Side-chain swaps in an antibody Fv against a bacterial UPF0033 domain-containing protein

The target is a bacterial UPF0033 domain-containing protein, with this sequence: MTQGPKVVNPDKHIDCIGLFCPMPIVKTREAMREMVLGQVLEMLSDDPGSDPDMRVWAERSGNELLEVSRARAIYRFLVRKTR

The starting antibody Fv, numbered sequentially along each chain, is: VH: EVQLVESGGGLVQPGGSLRLSCAASGFNFSTSFMNWVRQAPGKGLEWVGEILPRFGDYTTHYAESVKGRFTISRDDSKNSLYLQMNSLKTEDTAVYYCAREVVIYLSPGGYREEMGPWGQGTTVTVSS VL: DIVMTQTPLSLSVTPGQPASISCKSSQSLLGGDGTIYLNWVLQKPGQSPQRLIYEASNRASGVPDRFSGSGSGTDFTLKISRVEAEDVGVYYCMQDLKKLTFGQGTKLEIK

Computed backbone of the complex, before any changes:
């Protein structure tokens, strides 16, 4: 909410372009298991359903959703591992 | 503050070469779609080409008028965009701008956009 | 490529009067995600282009309420409800659905 123009450098990047529900969430869970608390995951998706799905997943998992953005229908998610 | 600064323009003869640079700051350059746009004297804006970020394998696309003669590249570690222009023609005379693709932020902090800025431009004159 | 056609190419407007610019695209600018990939850009004299409108009708940050965009599919309109001296310049419609292409530009002058 307060992170508007900040530049955040992710620690891990996963490319989910071309994947549909539930695969972007599945890939996110897999990547998070390999990460250390405090690290930031960048996930890319061209499935607009990923927007609400990532919001729900971040809330339920207790991880912090730092950014959701879009350019040319490609959604970019930044999530900090907090659990 | 978001900035794009072009450089490298100048006077060159037909058939010559020139390399333009664009220095970026204040935004996440490594995930941005970047474009070159030109404006011939007294004319409108004309797209020259684009380069996708790393997640798009740095793929480039060009306008037909420059394909085969111009090459776009980027160096994410230096936040820099480049345009190599070869086999220049008089019709390539223009002010050249670099530009970032619009980004729509959906969360957190509500819906907002970042479009631009465009750089100040650098002038290329191709003349005998 | 998607061709963008603007009309008129030139406007002379008395300050305080409205202005309207039309833009037509050769293909629908509605993306698969439901977004309309139509933008309006202003280039003031001696300056670089600057954003006004994105997604056909959304004002960019800092753009006054007197600017409004509308339209869908292939037909789009930019309106200025009350033209001010600072609005002088060339207005371009621009699509970013596939690559980027610009209209020819509409030059707005104060009379």
């Amino acid at each position: 909410m307060t992170q508007g123009p900040k530049v955040v450098n992710p620690d891990k990047h996963i490319d989910c372009i071309g994947l549909f529900c539930p695969m972007p969430i599945v890939k996110t869970r897999e990547a998070m298991r390999e990460m250390v608390l405090g690290q930031v995951l960048e996930m890319l998706s061209d499935d607009p359903g990923s927007d609400p799905d990532m919001r729900v997943w971040a809330e339920r998992s207790g991880n912090e959703l730092l950014e959701v953005s879009r350019a040319r229908a490609i959604y970019r998610f930044l999530v900090r591992k907090t659990r | 503050e978001v900035q794009l600064v072009e450089s490298g323009g100048g006077l060159v003869q037909p058939g010559g070469s020139l390399r333009l640079s664009c220095a970026a700051s204040g935004f996440n350059f490594s995930t941005s779609f970047m474009n070159w746009v030109r404006q011939a004297p007294g004319k409108g804006l004309e797209w020259v080409g684009e380069i996708l970020p790393r997640f798009g394998d740095y793929t480039t696309h060009y306008a037909e008028s420059v394909k085969g003669r111009f090459t776009i590249s980027r160096d994410d570690s230096k936040n820099s965009l480049y345009l190599q222009m070869n086999s220049l023609k008089t019709e390539d005379t223009a002010v050249y701008y670099c530009a970032r693709e619009v980004v729509i932020y959906l969360s957190p902090g509500g819906y907002r956009e970042e479009m631009g800025p465009w750089g100040q431009g650098t002038t290329v004159t191709v003349s005998s | 490529d998607i061709v963008m056609t603007q009309t008129p190419l030139s406007l002379s407007v008395t300050p305080g009067q409205p202005a309207s610019i039309s833009c037509k695209s050769s293909q629908s600018l509605l993306g698969g995600d439901g977004t309309i990939y139509l933008n309006w850009v202003l280039q003031k004299p001696g300056q670089s282009p600057q954003r006004l409108i994105y997604e056909a009708s959304n004002r960019a940050s800092g753009v006054p309420d007197r600017f409004s965009g509308s339209g869908s599919g292939t037909d789009f309109t930019l309106k200025i409800s009350r033209v001010e001296a600072e609005d002088v310049g060339v207005y371009y419609c621009m699509q970013d659905l596939k690559k980027l292409t610009f209209g020819q530009g509409t030059k707005l002058e104060i009379k």

All structures and effects on binding here are computed, not measured.

What verdict would you give heavy F33M, in CDR-H1? Neutral; predicted binding is flat. The phenylalanine rests against target R72, and the flexible methionine reaches both target A71 and R72. The pose shifts, bringing heavy L52 and P53 against target A71 but breaking the backbone hydrogen bonds from heavy I104 and L106 to target R70 and V68. The gains may simply offset the losses, and the starting design remains the current lead.

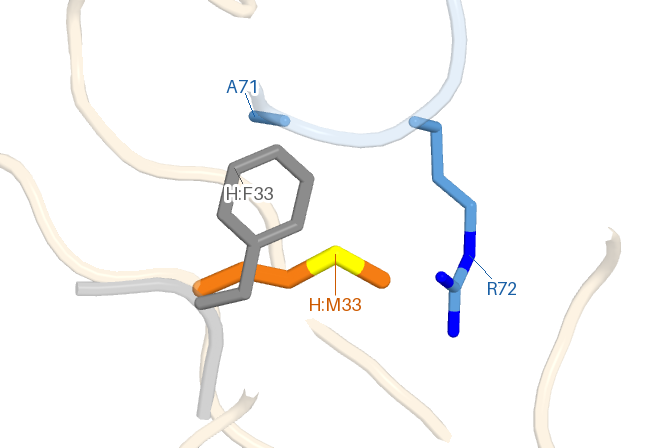
Heavy F33M near target A71 and R72, with the old binder laid onto the new pose, the old side chain gray, the new one orange and target residues blue. Here and below, any dashes link polar atoms that lie close in one sampled model; a bond that most other predictions lack is treated as absent in the text.

How would you rate heavy E114W, in CDR-H3: helps, hurts, or neutral? Neutral, by prediction. The glutamate only grazes target P5, while the broad tryptophan lies against target G4 and P5. Extra contact with this loop near the target's N-terminus seems to be worth little, and the swap is left behind.

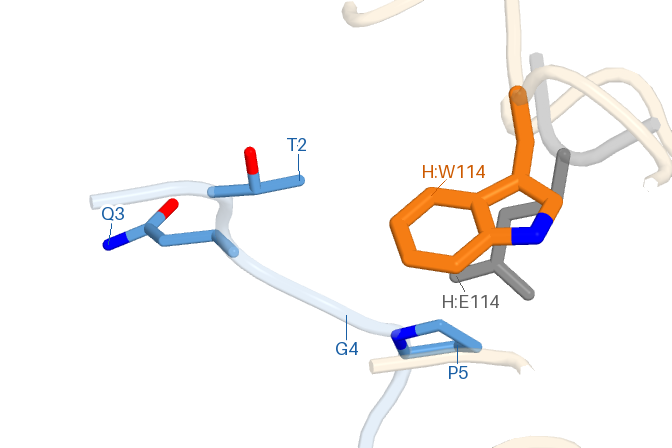
Heavy E114W with target T2, Q3, G4 and P5.

Is heavy I104E, also in CDR-H3, an improvement or a regression over the current lead? A regression in predicted binding. The isoleucine sits against target R70, and their backbones share a hydrogen bond. With glutamate, the complex cannot be placed reliably. An acid beside an arginine may look attractive, but a branched, nonpolar side chain perhaps does more to hold this loop in shape.

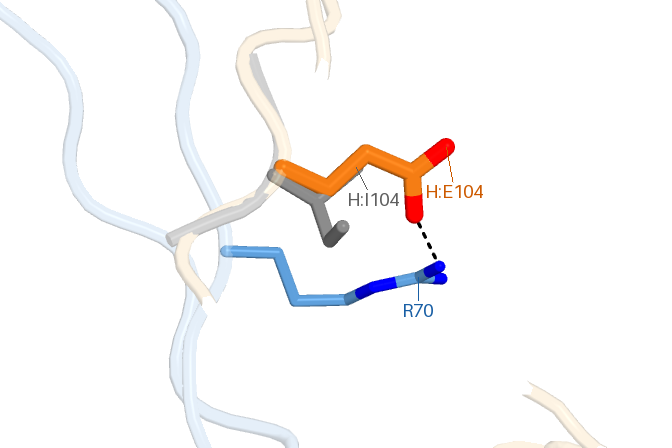
Heavy I104E with target R70.

Heavy L106A, further along that loop: keep or toss? Toss; predicted binding worsens. The leucine nestles against target V68 and Y75 while its backbone hydrogen-bonds to that of V68, in a target strand. The alanine variant gives no dependable pose to inspect, but a lone methyl group is probably too short to cover this hydrophobic patch.

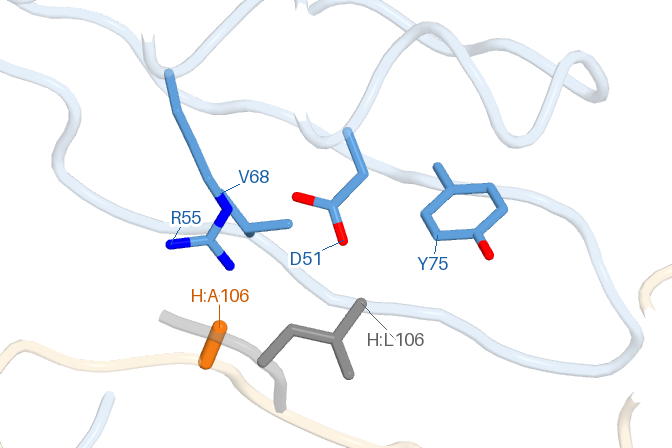
Heavy L106A with target D51, R55, V68 and Y75.

Would you expect light E55T, in CDR-L2, to loosen the binder's hold? No, the modelled hold is about the same. The glutamate forms a salt bridge with target R70, whereas the shorter, uncharged threonine finds no lasting partner. The bridge appears dispensable, perhaps because water competes well for both charges. With nothing gained, the current lead keeps its glutamate.

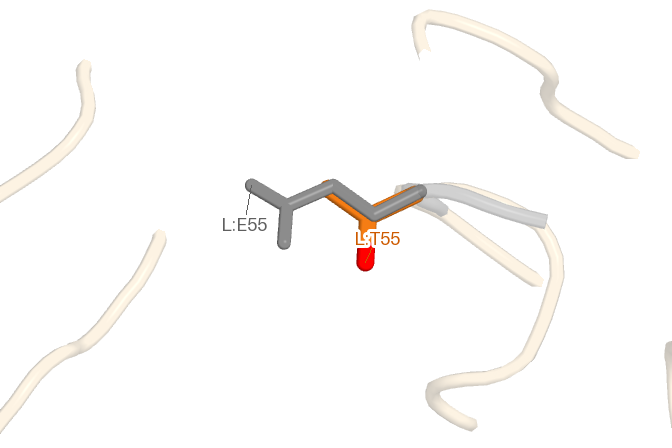
Light E55T, with the old binder laid onto the new pose.

What is your verdict on heavy N28D, in CDR-H1? Favourable; predicted binding goes up. The asparagine only brushes target V7, and the aspartate settles against it. Elsewhere, light D33 gains a hydrogen bond to target Y75, and light K99 gains a backbone hydrogen bond to target R72. Aspartate is about the size of asparagine, and its charge offers a valine nothing obvious, so the benefit may come from a subtle reseating of the interface. This step is carried forward into the current lead.

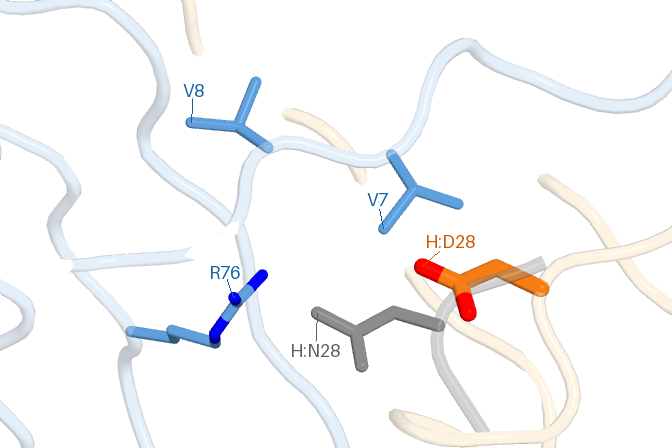
Heavy N28D with target V7, V8 and R76.

Does heavy L106I help, hurt, or come out neutral? It is predicted to be neutral. Isoleucine preserves the leucine's contact with target V68 and Y75 and the backbone pairing with V68. A backbone hydrogen bond to target R55, present in the current lead, disappears, and other losses include the salt bridge from light D33 to target R70. Set beside the alanine result, this suggests that hydrophobic bulk matters more here than exact branching. The leucine stays.

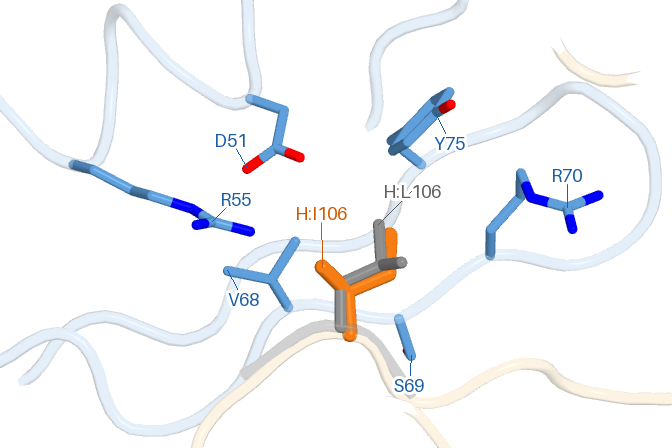
Heavy L106I with target D51, R55, V68, S69, R70 and Y75.

In terms of binding, is heavy Y105F, in CDR-H3, an improvement or a regression? A large predicted regression. The tyrosine lies along target E67 and S69, and phenylalanine leaves no trustworthy pose. Only a hydroxyl has been removed, and that group plausibly suits these polar neighbours. Yet the tyrosine shows no hydrogen bond to the target, so its contacts do not explain the size of the drop.

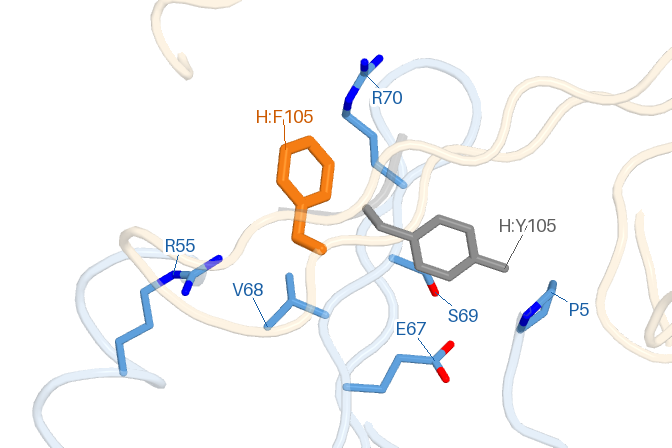
Heavy Y105F with target P5, R55, E67, V68, S69 and R70.

Would you keep or toss heavy Y105L? Toss; computed binding worsens. Leucine still meets target E67 but gives up the tyrosine's contact with target S69, and the light-chain hydrogen bonds that arrived with heavy N28D vanish. Both replacements lack the hydroxyl, which fits a role for a polar tip. Why leucine costs less than phenylalanine, the closer match in shape, remains unclear.

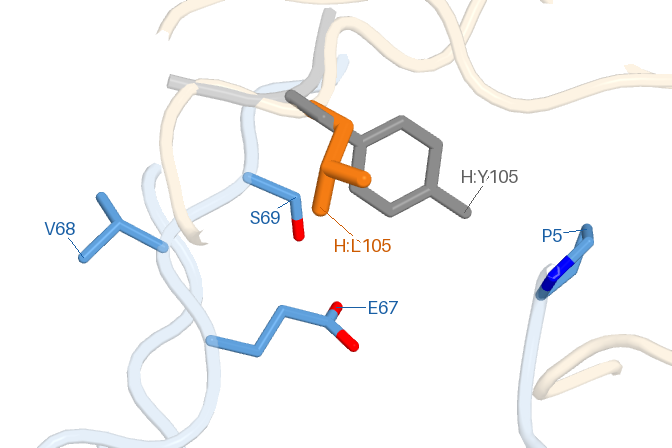
Heavy Y105L with target P5, E67, V68 and S69.

Should light L97Q, in CDR-L3, loosen the hold on the target? No, the predicted hold is essentially unchanged. The leucine has no consistent contact with the target, and glutamine just reaches target R72. Meanwhile, the hydrogen bonds from light Y37 to the backbone of target A73 and from light K99 to target R72 are lost. This seemingly peripheral position tolerates a polar side chain without profiting, and the swap is not kept.

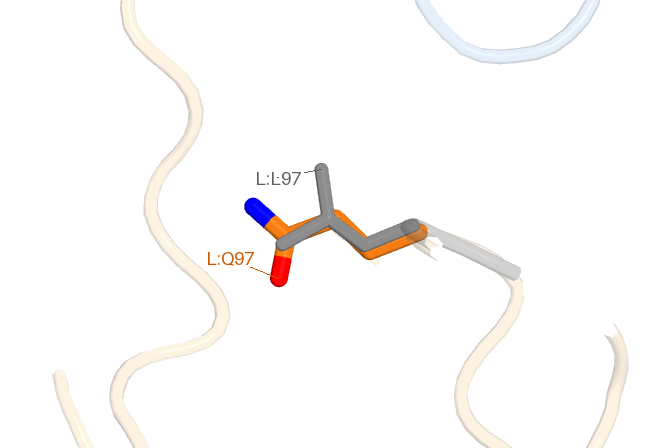
The old and new side chains of light L97Q.

What verdict does heavy L106G deserve? Unfavourable; predicted binding goes down. Glycine retains none of the leucine's steady contacts with target R55, V68 and Y75. The pose shifts, heavy I104 lets go of target R70, and heavy D28 ends up near target E42, a like charge. With alanine and glycine both costly and isoleucine tolerated, the likely lesson is that a sizeable nonpolar side chain anchors this loop. Glycine's flexibility may add to the trouble.

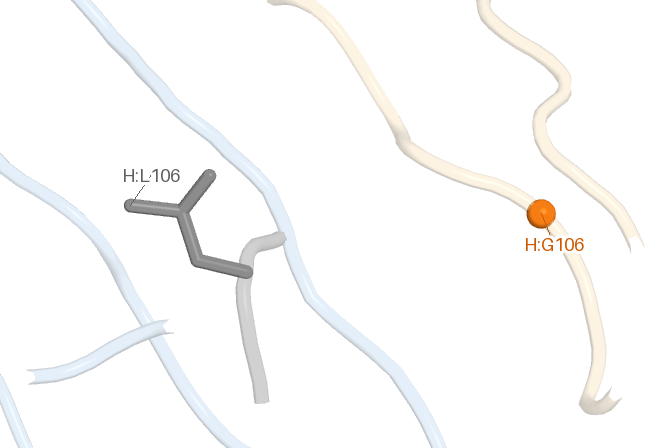
Heavy L106G, with the old binder laid onto the new pose.

How do you rate light G32V, in CDR-L1: helpful, harmful, or neutral? Neutral, as computed. The glycine skims target P48, and valine makes only glancing contact with target D46 and P48. Other contacts trade places: heavy T31 meets target R76, for example, while light D33 loses its hydrogen bond to target Y75. The added bulk apparently finds no pocket to fill, and the current lead stands.

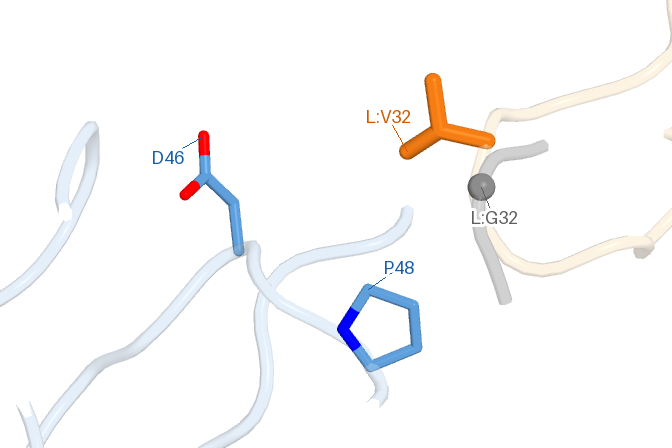
Light G32V with target D46 and P48.

Is heavy S107V, in CDR-H3, an improvement on the current lead or a regression? A regression, according to the prediction. The serine sits against target V68 and pairs with it backbone to backbone, while valine makes no stable contact with the target. A hydrophobic neighbour does not always call for a hydrophobic partner. Valine branches close to the main chain, and that bulk may keep the backbones from meeting.

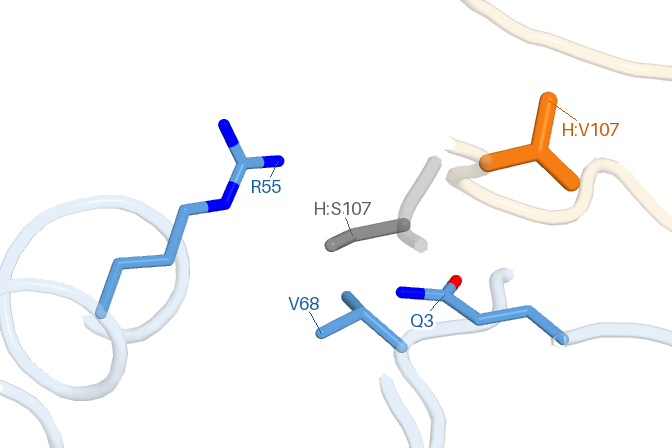
Heavy S107V with target Q3, R55 and V68.

Heavy F55A, in CDR-H2: keep or toss, binding-wise? Keep; predicted binding improves greatly. The phenylalanine leans on target L44 and R76, while alanine fits against target E42 and L44. Around it, heavy T31 now meets target R76, heavy R54 meets target H13, and light D96 meets target R72.

There are losses too: heavy F33 leaves target R72, heavy E101 loses its salt bridge to that arginine, and heavy S107 no longer rests on target V68. A reasonable inference is that the ring props the antibody away from the target's strands, and a methyl group lets its neighbours settle in. This step joins heavy N28D in the current lead.

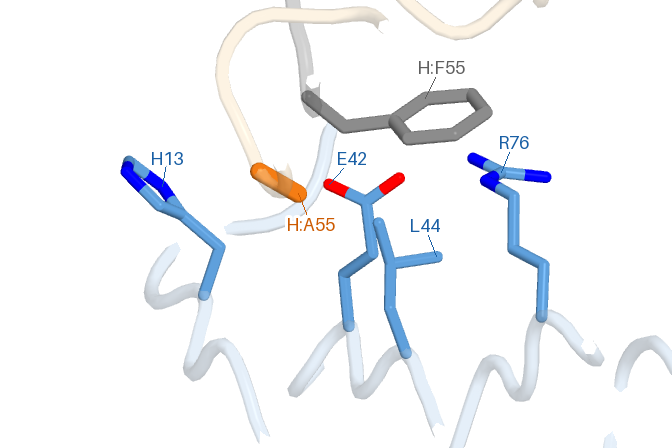
Heavy F55A with target H13, E42, L44 and R76.

Would you expect light L100T, in CDR-L3, to loosen the binder's grip? Yes, the predicted grip loosens sharply. The leucine makes only faint contact with target R72, yet with threonine no reliable pose emerges. So slight a contact does not explain the result. The leucine may instead support the loops around that arginine, or the junction of the heavy and light chains, in a way that a smaller, polar residue cannot.

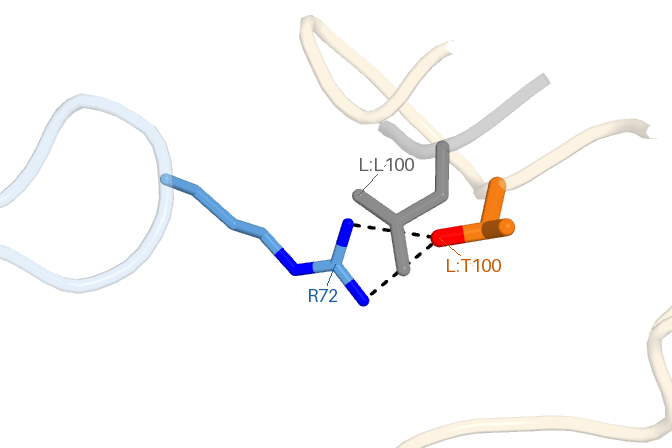
Light L100T with target R72.

What verdict would you give heavy I104Q? Unfavourable; modelled binding goes down. In the current lead, the isoleucine only grazes target V68 and S69, and glutamine does the same, so the contacts offer no explanation. Since glutamate also hurts here, negative charge is unlikely to be the whole story. Both results fit the idea that a branched, nonpolar residue helps shape CDR-H3.

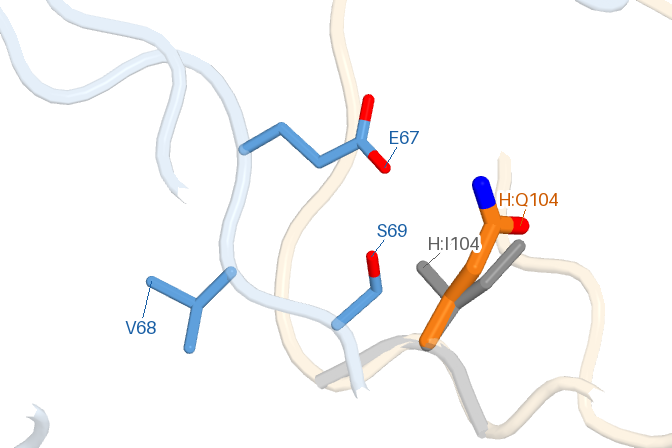
Heavy I104Q with target E67, V68 and S69.

The best design overall carries heavy N28D and heavy F55A. It has a confidently modelled interface and is predicted to bind far better than the start.

Its sequence is: VH: EVQLVESGGGLVQPGGSLRLSCAASGFDFSTSFMNWVRQAPGKGLEWVGEILPRAGDYTTHYAESVKGRFTISRDDSKNSLYLQMNSLKTEDTAVYYCAREVVIYLSPGGYREEMGPWGQGTTVTVSS VL: DIVMTQTPLSLSVTPGQPASISCKSSQSLLGGDGTIYLNWVLQKPGQSPQRLIYEASNRASGVPDRFSGSGSGTDFTLKISRVEAEDVGVYYCMQDLKKLTFGQGTKLEIK

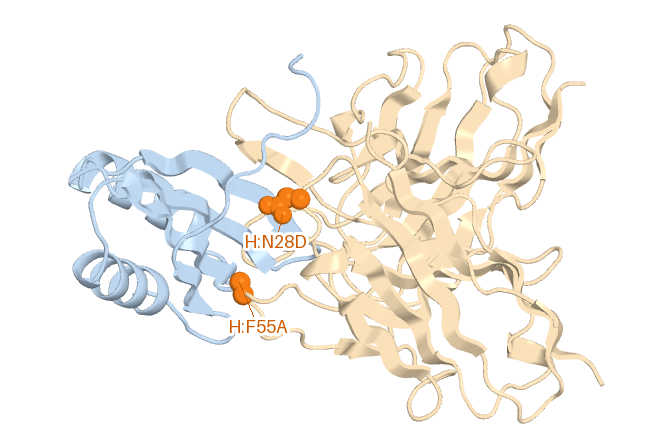
The whole final complex, with the target pale blue, the binder pale orange and the side chains of heavy N28D and F55A as orange spheres.

What, then, does this target want from a binder? Along the target strand from E67 to R70, the predictions favour a CDR-H3 that pairs with the backbone of target V68. That means isoleucine at heavy 104, tyrosine at heavy 105, a bulky aliphatic residue such as leucine or isoleucine at heavy 106, and the small serine at heavy 107. Over target E42 and L44, they favour a small alanine at heavy 55, with heavy R54 and T31 reaching target H13 and R76. They also prefer aspartate to asparagine at heavy 28.

Around the target's R72 loop, the favoured design offers acids and aromatic rings. Heavy E50 forms a salt bridge with that arginine, light Y37 and D96 lie against it, heavy F33 covers target A71 and I74, and light D33 hydrogen-bonds to target Y75. Of these binder positions, only heavy 33 is tested, and it tolerates methionine in the starting design. Light E55 pairs with target R70, though that bridge appears optional, while the nonpolar light L100 matters despite its scant contact.

The predictions advise against glutamate or glutamine at heavy 104, removing the hydroxyl at heavy 105, shrinking heavy 106, valine at heavy 107, a phenyl ring at heavy 55 and threonine at light 100. Added bulk at the rim, at heavy 114 or light 32, brings no predicted gain.